# Mutations in a helical minibinder against nodulation protein W

A glutamate set in a strand, close to isoleucine and phenylalanine side chains, marked the binding site on nodulation protein W from Gammaproteobacteria. The starting binder had 74 residues and met this site with two helices. All structures and binding outcomes were computed, not measured.

Target sequence: MKNKSTLFKAEQIVHIIDDDEAVLDSLSMLLDSVGVQNAIYDNAQTFLNSFSSDDISMLSGCIVLDIRMPGMSGMECQQRLEALKCPLPIIFVTGHGDVPMAVEAMKKGAIEFIQKPFREQVLLDCIQHALEVNRNNQQRTLHALEVEKRCKSLTERENEVMHRVIAGQANKVIASELNLSQRTVEIHRANVMDKMQVKSLAELVTLVVAKE

Starting binder: SDEDERRLRRLYRVLSRLFDASRRVFRAYTEVGLSGEDPELYRRLSRILDELKDARMETWLEIVRVEEKIERSR

In silico complex, binder last:
Amino acid sequence: MKNKSTLFKAEQIVHIIDDDEAVLDSLSMLLDSVGVQNAIYDNAQTFLNSFSSDDISMLSGCIVLDIRMPGMSGMECQQRLEALKCPLPIIFVTGHGDVPMAVEAMKKGAIEFIQKPFREQVLLDCIQHALEVNRNNQQRTLHALEVEKRCKSLTERENEVMHRVIAGQANKVIASELNLSQRTVEIHRANVMDKMQVKSLAELVTLVVAKE
Amino acid sequence: SDEDERRLRRLYRVLSRLFDASRRVFRAYTEVGLSGEDPELYRRLSRILDELKDARMETWLEIVRVEEKIERSR
Repeated sequence: MKNKSTLFKAEQIVHIIDDDEAVLDSLSMLLDSVGVQNAIYDNAQTFLNSFSSDDISMLSGCIVLDIRMPGMSGMECQQRLEALKCPLPIIFVTGHGDVPMAVEAMKKGAIEFIQKPFREQVLLDCIQHALEVNRNNQQRTLHALEVEKRCKSLTERENEVMHRVIAGQANKVIASELNLSQRTVEIHRANVMDKMQVKSLAELVTLVVAKE
Repeated sequence: SDEDERRLRRLYRVLSRLFDASRRVFRAYTEVGLSGEDPELYRRLSRILDELKDARMETWLEIVRVEEKIERSR
């Protein structure tokens, strides 16, 4: 219970970027019908301009991105999002004849591609997967931040003791190597367990390894 | 042709099942990652996810190929 992750309040949003108004309307209507929040953009630059660089790193959801658009292409947009460290998984939308670009997008880290016209269930399966990936990445980030916060509450000596305890060293060895009494090591070890909010060595190891 | 249409339907069923498998393996991957107890299993599940992504991509490529074949025959 004490280790329950902090809830993020940000809602996941599917960002749909396509220059074809019919595609935007069709996708938005489909997502509305299943209660998935979405935003539409008729070009990539409008999407990028909607967020500051700090804001874009904090987004939740995924991106559905057309490959061929006037102005900035989907491939160029992918490159810019990568440079801005946008955390959102990208699903590419392809038209006929775009297979080589879809393959390249997958090699560069896109999570999936979908061919137009959309088969509704396949699109929803793909979006659901992308949203699960996004949620997991955020929970891992929150967990790592909580562990880091707990680690920063340790004194330098407590931190040294913690790492040796995780390595499996007995109190006698820790005391010898740190030039401390065994009683002092026991005190530091107890403080580590308390500050890290764990009741056992197994819990401590699990907490510290999961941060990575 | 009717055979092409039947093949297309089968490919979409395979794709849907690969998405389901990917989500289930991803949840196991998440559980192992948060526990931190088994780094080798974590890495193995990561490799399995990569293979499932490759399988989804290969399935999509064949879907696109079959759909283009159907479109050309109209």

Each design was compared with its parent, the best design up to that point.

## 1. Positions 22 and 68

The mutations were S to V at position 22 and E to N at position 68. The old residues grazed the target, S22 at H129 and E68 at H96 and V99. The variant was predicted to perform far worse than the parent. It had no reliable pose, and such marginal contacts did not explain the loss.

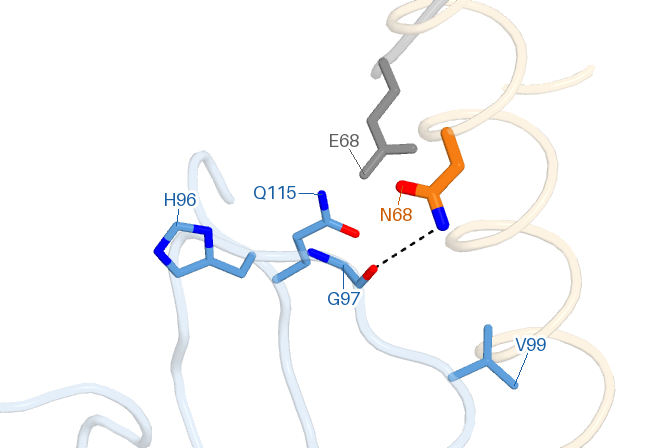
E to N at position 68 near target H96, V99 and Q115, with the old side chain gray, the new one orange and target residues blue. Each close-up shows one of several predicted models, with close polar atoms joined by dashes; some don't hold up in repeat predictions, and the text doesn't count them.

## 2. Positions 26 and 37

F to Y at position 26 accompanied E to V at position 37. F26 had rested against target V133 and N136, while E37, in the loop, brushed T206. The modelled binder now bound less readily. Its placement was uncertain, and the added hydroxyl and lost charge could not be judged separately.

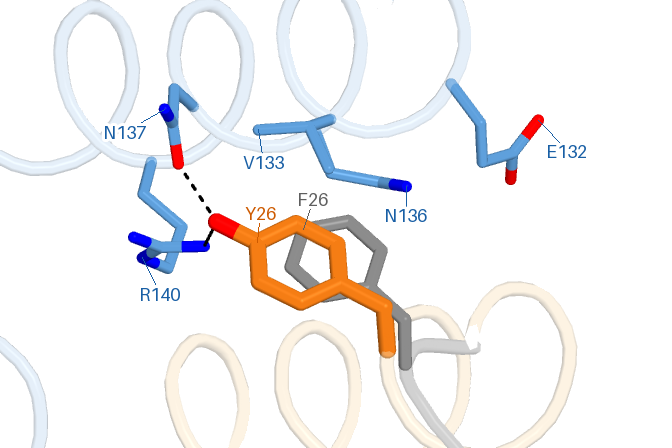
F to Y at position 26, with target E132, V133 and N136.

## 3. Positions 15 and 67

This design combined L to Y at position 15 with E to T at position 67. L15 had lightly touched target V122, and E67 target Q115. Predicted engagement was much weaker than the parent's. No dependable complex emerged; the larger tyrosine may have crowded the interface.

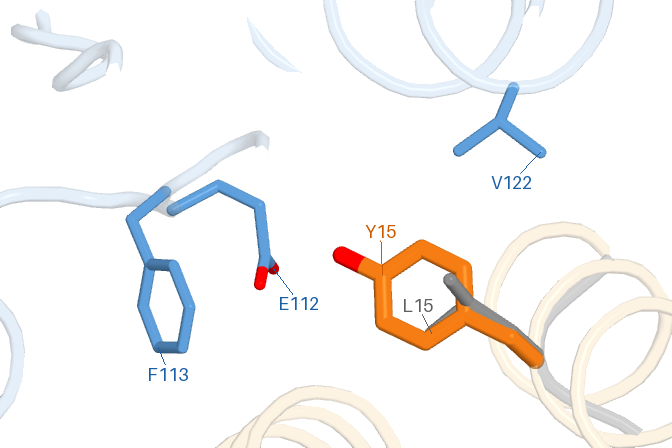
L to Y at position 15 near target E112, F113 and V122, with the variant overlaid on the parent's pose.

## 4. Position 53

K to L at position 53 replaced a lysine that lay against target M106 and hydrogen-bonded to the A110 backbone. The variant was expected to fall far short of the parent. No pose was convincing. Leucine retained hydrocarbon surface but lacked the amine, suggesting that the hydrogen bond mattered.

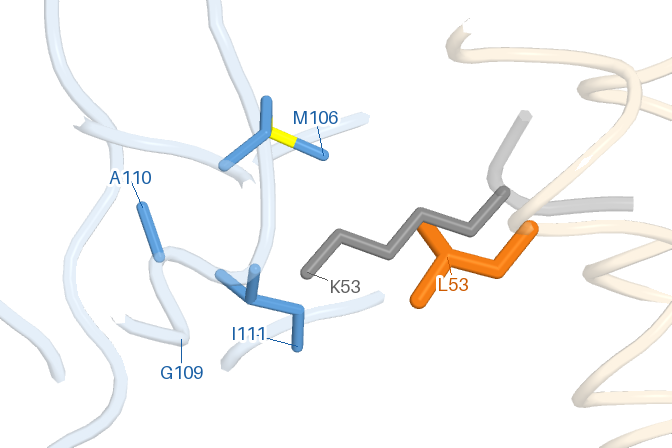
K to L at position 53, with target M106, G109, A110 and I111.

## 5. Position 15

L to F at position 15 altered the leucine that skimmed target V122. Computed performance was far below the parent's. The binder again lacked a clear pose, this time from a single mutation, so an aromatic ring seemed poorly accommodated here.

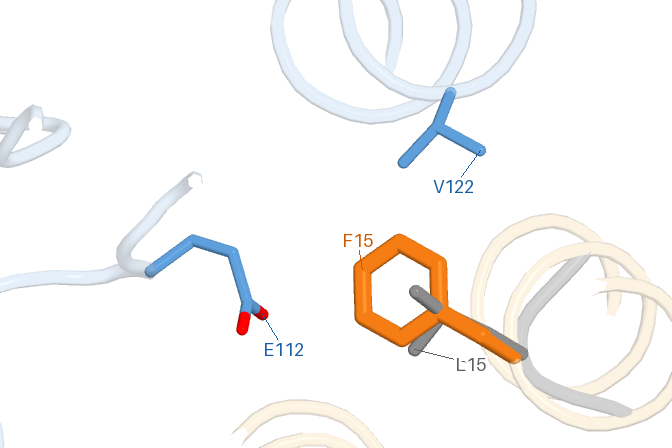
L to F at position 15 near target E112 and V122, with the variant overlaid on the parent's pose.

## 6. Positions 8 and 64

L to M at position 8 was paired with V to P at position 64. L8 had no persistent target contact, whereas V64 sat against target V99 and Q115. The binder was predicted to bind much less readily, and it could not be placed reliably. Proline, which disrupts helical hydrogen bonding, was a plausible but unisolated cause.

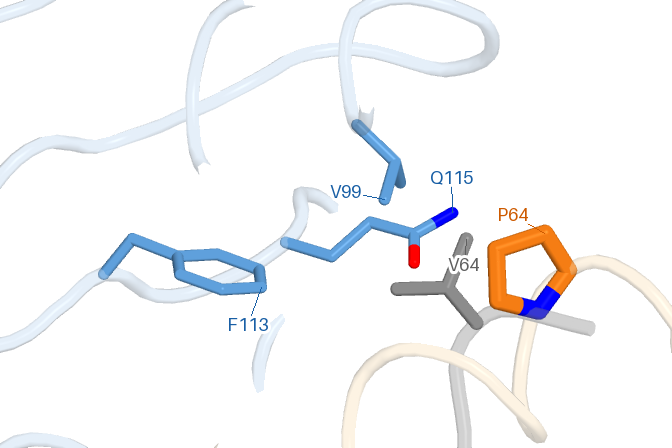
V to P at position 64, with target V99, F113 and Q115.

## 7. Position 53

K to Y at position 53 replaced the lysine contacting target M106 and the A110 backbone. In the model, this binder engaged far less tightly than the parent and found no trustworthy pose. Together with the leucine result, this suggested a need for lysine's flexible reach and charged tip.

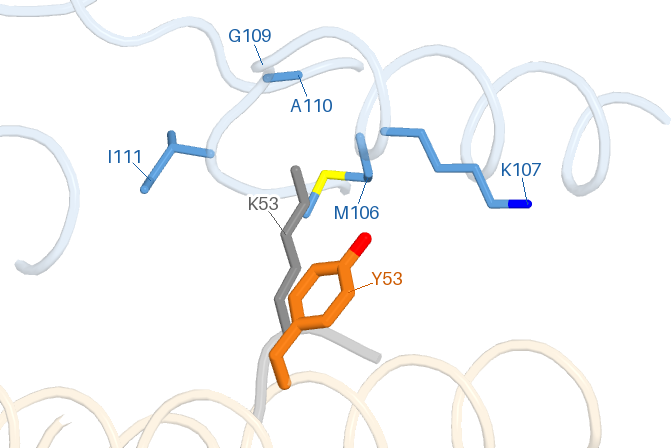
K to Y at position 53, with target M106, K107 and A110.

## 8. Positions 8 and 33

The mutations were L to I at position 8, which lacked steady target contact, and G to D at position 33, which grazed target A210. Expected binding fell well short of the parent's. The pose was unresolved, and the sparse original contacts offered no explanation.

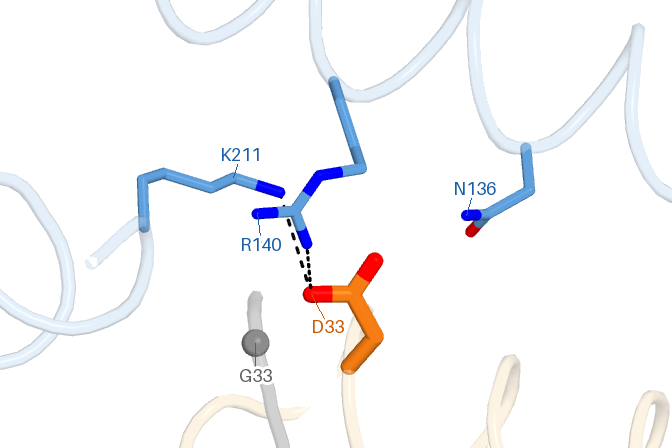
G to D at position 33, with target N136, R140 and K211.

## 9. Position 19

F to R at position 19 replaced a ring lying against target E112, D125 and C126. The variant was predicted to outperform the parent. R19 formed a salt bridge with E112 and a hydrogen bond to the F113 backbone; a cation probably suited this acidic patch better than a ring.

The pose shifted. Binder Y12 left target R119 and V122 to hydrogen-bond with Q115, and binder S16 lost its bond to D125. Binder K53 gained a bond to the M106 backbone, and binder M57 reached V103. This design became the parent.

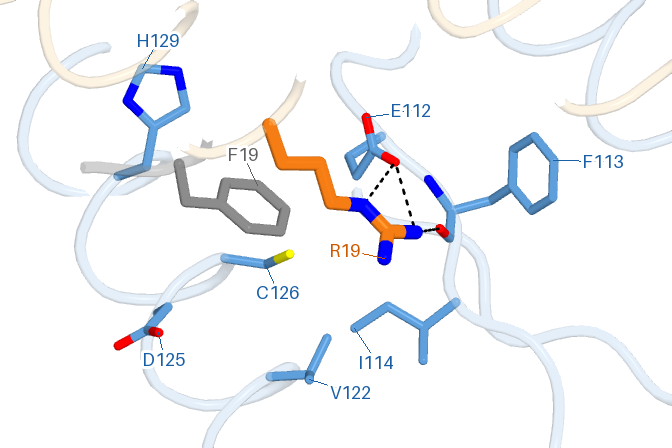
F to R at position 19, with target E112, F113, D125 and C126.

## 10. Position 29

Y to F at position 29 removed the hydroxyl from a residue brushing target N136 and R140. Modelled binding was about as before. F29 still grazed N136, so the hydroxyl apparently contributed little in this pose. The parent was retained.

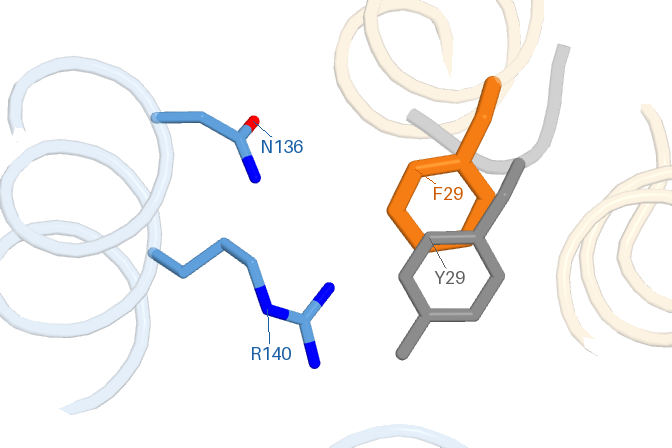
Y to F at position 29, with target N136 and R140.

## 11. Positions 26 and 67

F to W at position 26 came with E to D at position 67. F26 had lain against target H129, E132, V133 and N136, and E67 had skimmed Q115. Predicted engagement was about as tight as the parent's. W26 kept the same partners, suggesting room for a larger ring. D67 made no steady contact, while binder T30 settled against target N136. Neither mutation was kept.

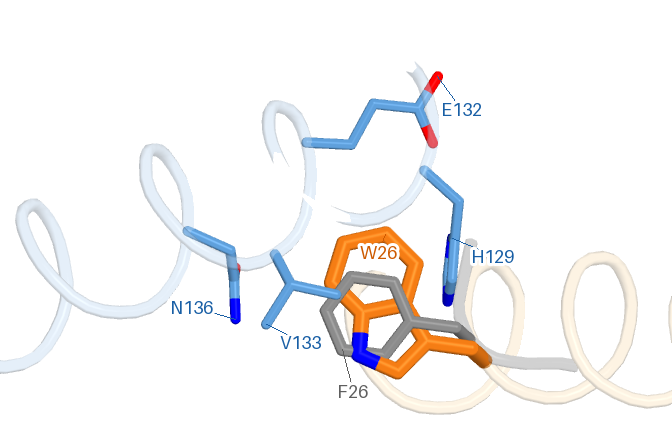
F to W at position 26, with target H129, E132, V133 and N136.

## 12. Positions 26 and 60

F to H at position 26 was combined with W to M at position 60. F26 had contacted target H129, E132, V133 and N136, and W60 target V99, F113 and Q115. The variant was expected to fall short of the parent.

H26 lost E132 but hydrogen-bonded to N136, and M60 lay against M106 and F113. Binder R27, T30 and L34 gained contacts, while Y12 lost its bond to target Q115. Removing the broad indole may have outweighed the gains, although that mutation was not tested alone.

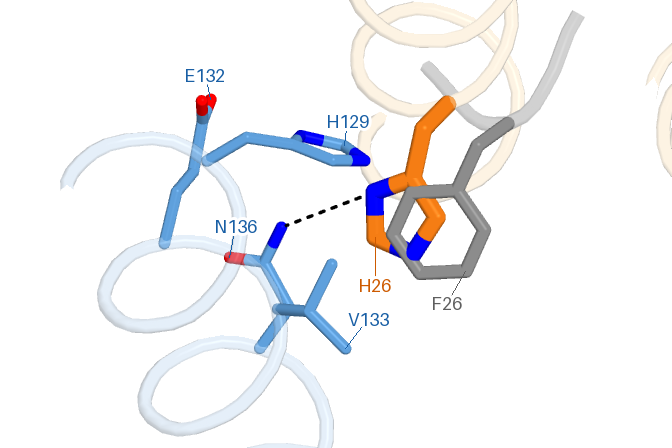
F to H at position 26, with target H129, E132, V133 and N136.

## 13. Positions 26 and 57

This design carried F to L at position 26, beside target H129, E132, V133 and N136, and M to K at position 57, against target V103, M106 and K107. Its computed performance was far worse than the parent's, with no credible pose. A positive charge facing hydrophobic residues and another lysine may have been costly, though L26 could also have contributed.

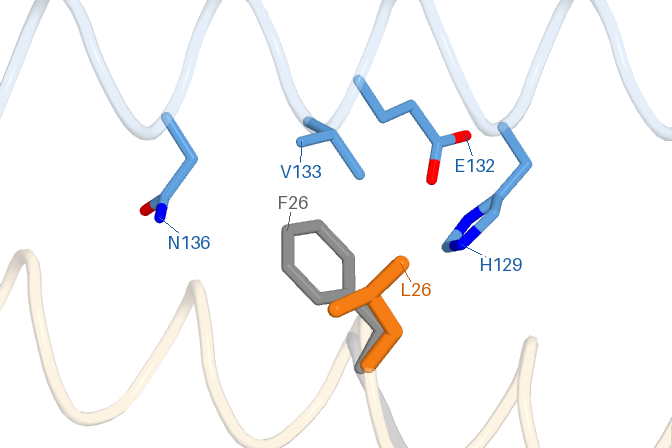
F to L at position 26 near target H129, E132, V133 and N136, with the variant overlaid on the parent's pose.

## 14. Positions 26 and 38

F to E at position 26 accompanied D to S at position 38. F26 had covered target H129, E132, V133 and N136; D38, in the loop, had no stable contact. The binder was now predicted to bind more readily.

In a shifted pose, E26 merely grazed V133 and N136, and S38 brushed T206. Binder Y12 returned from Q115 to R119 and V122. Binder R19 gained D125 but lost its packing against E112 and its bond to F113. The benefit may have come from this repositioning and could not be assigned to either mutation. Both were carried forward.

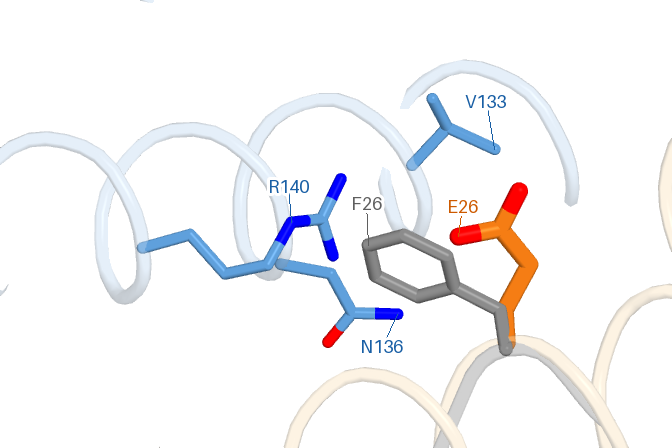
F to E at position 26 near target V133, N136 and R140, with the parent overlaid on the variant's pose.

## 15. Positions 9 and 64

R to E at position 9 was paired with V to I at position 64. R9 had no lasting target contact, and V64 rested on target V99. Predicted engagement was tighter than the parent's. E9 formed a salt bridge with target R119, and I64 reached F113 and Q115 as well as V99. Charge complementarity and fuller packing were both plausible contributors, and both mutations were kept.

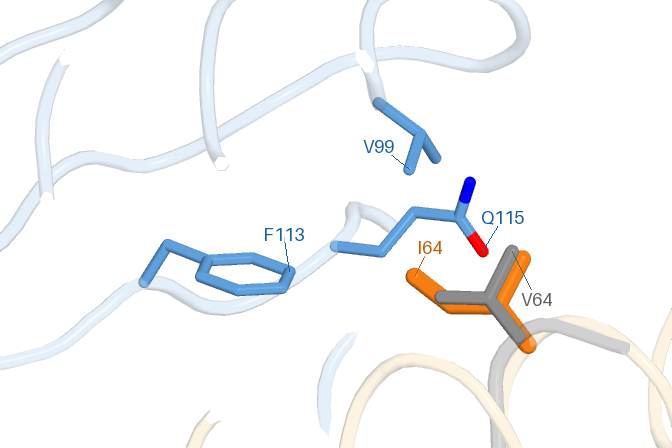
V to I at position 64, with target V99, F113 and Q115.

## What the predictions favored

Design 15 was the best overall, differing from the start at E9, R19, E26, S38 and I64. Its modelled interface was confident, and its predicted binding was far better than the starting binder's.

Final binder: SDEDERRLERLYRVLSRLRDASRRVERAYTEVGLSGESPELYRRLSRILDELKDARMETWLEIIRVEEKIERSR

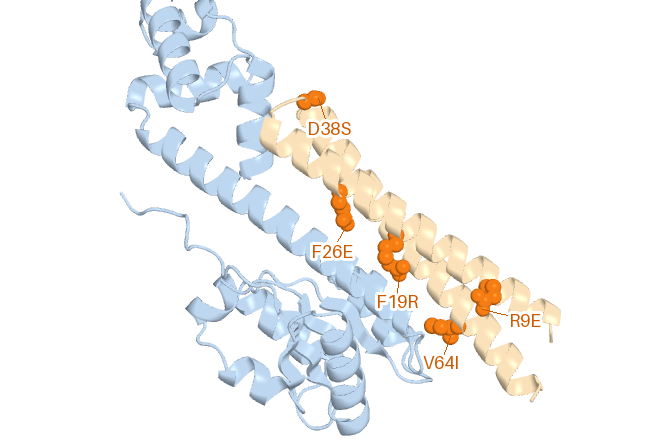
The final complex, with the target pale blue, the binder pale orange and side chains differing from the start as orange spheres.

On the first helix, the predictions favored complementary charges: binder R19 facing target E112, E9 facing R119, and R23 and R27 facing E132. Of these, only R19 was tested alone. Binder Y12 covered target R119 and V122. Position 26 did not need a ring, and its glutamate ultimately hydrogen-bonded to target H129.

On the second helix, the favored design placed hydrophobic M57, W60, L61 and I64 over target V99, V103, M106, F113 and I114. Binder K53 donated hydrogen bonds to the M106 and A110 backbone, while R56 and W60 also bonded to E112. Around the loop, binder S38, P39 and Y42 met target T206, V209 and A210.

The predictions argued most directly against leucine or tyrosine at binder position 53 and an aromatic ring at 15. With less certainty, because other mutations accompanied them, they also disfavored lysine at 57, methionine at 60 and proline at 64.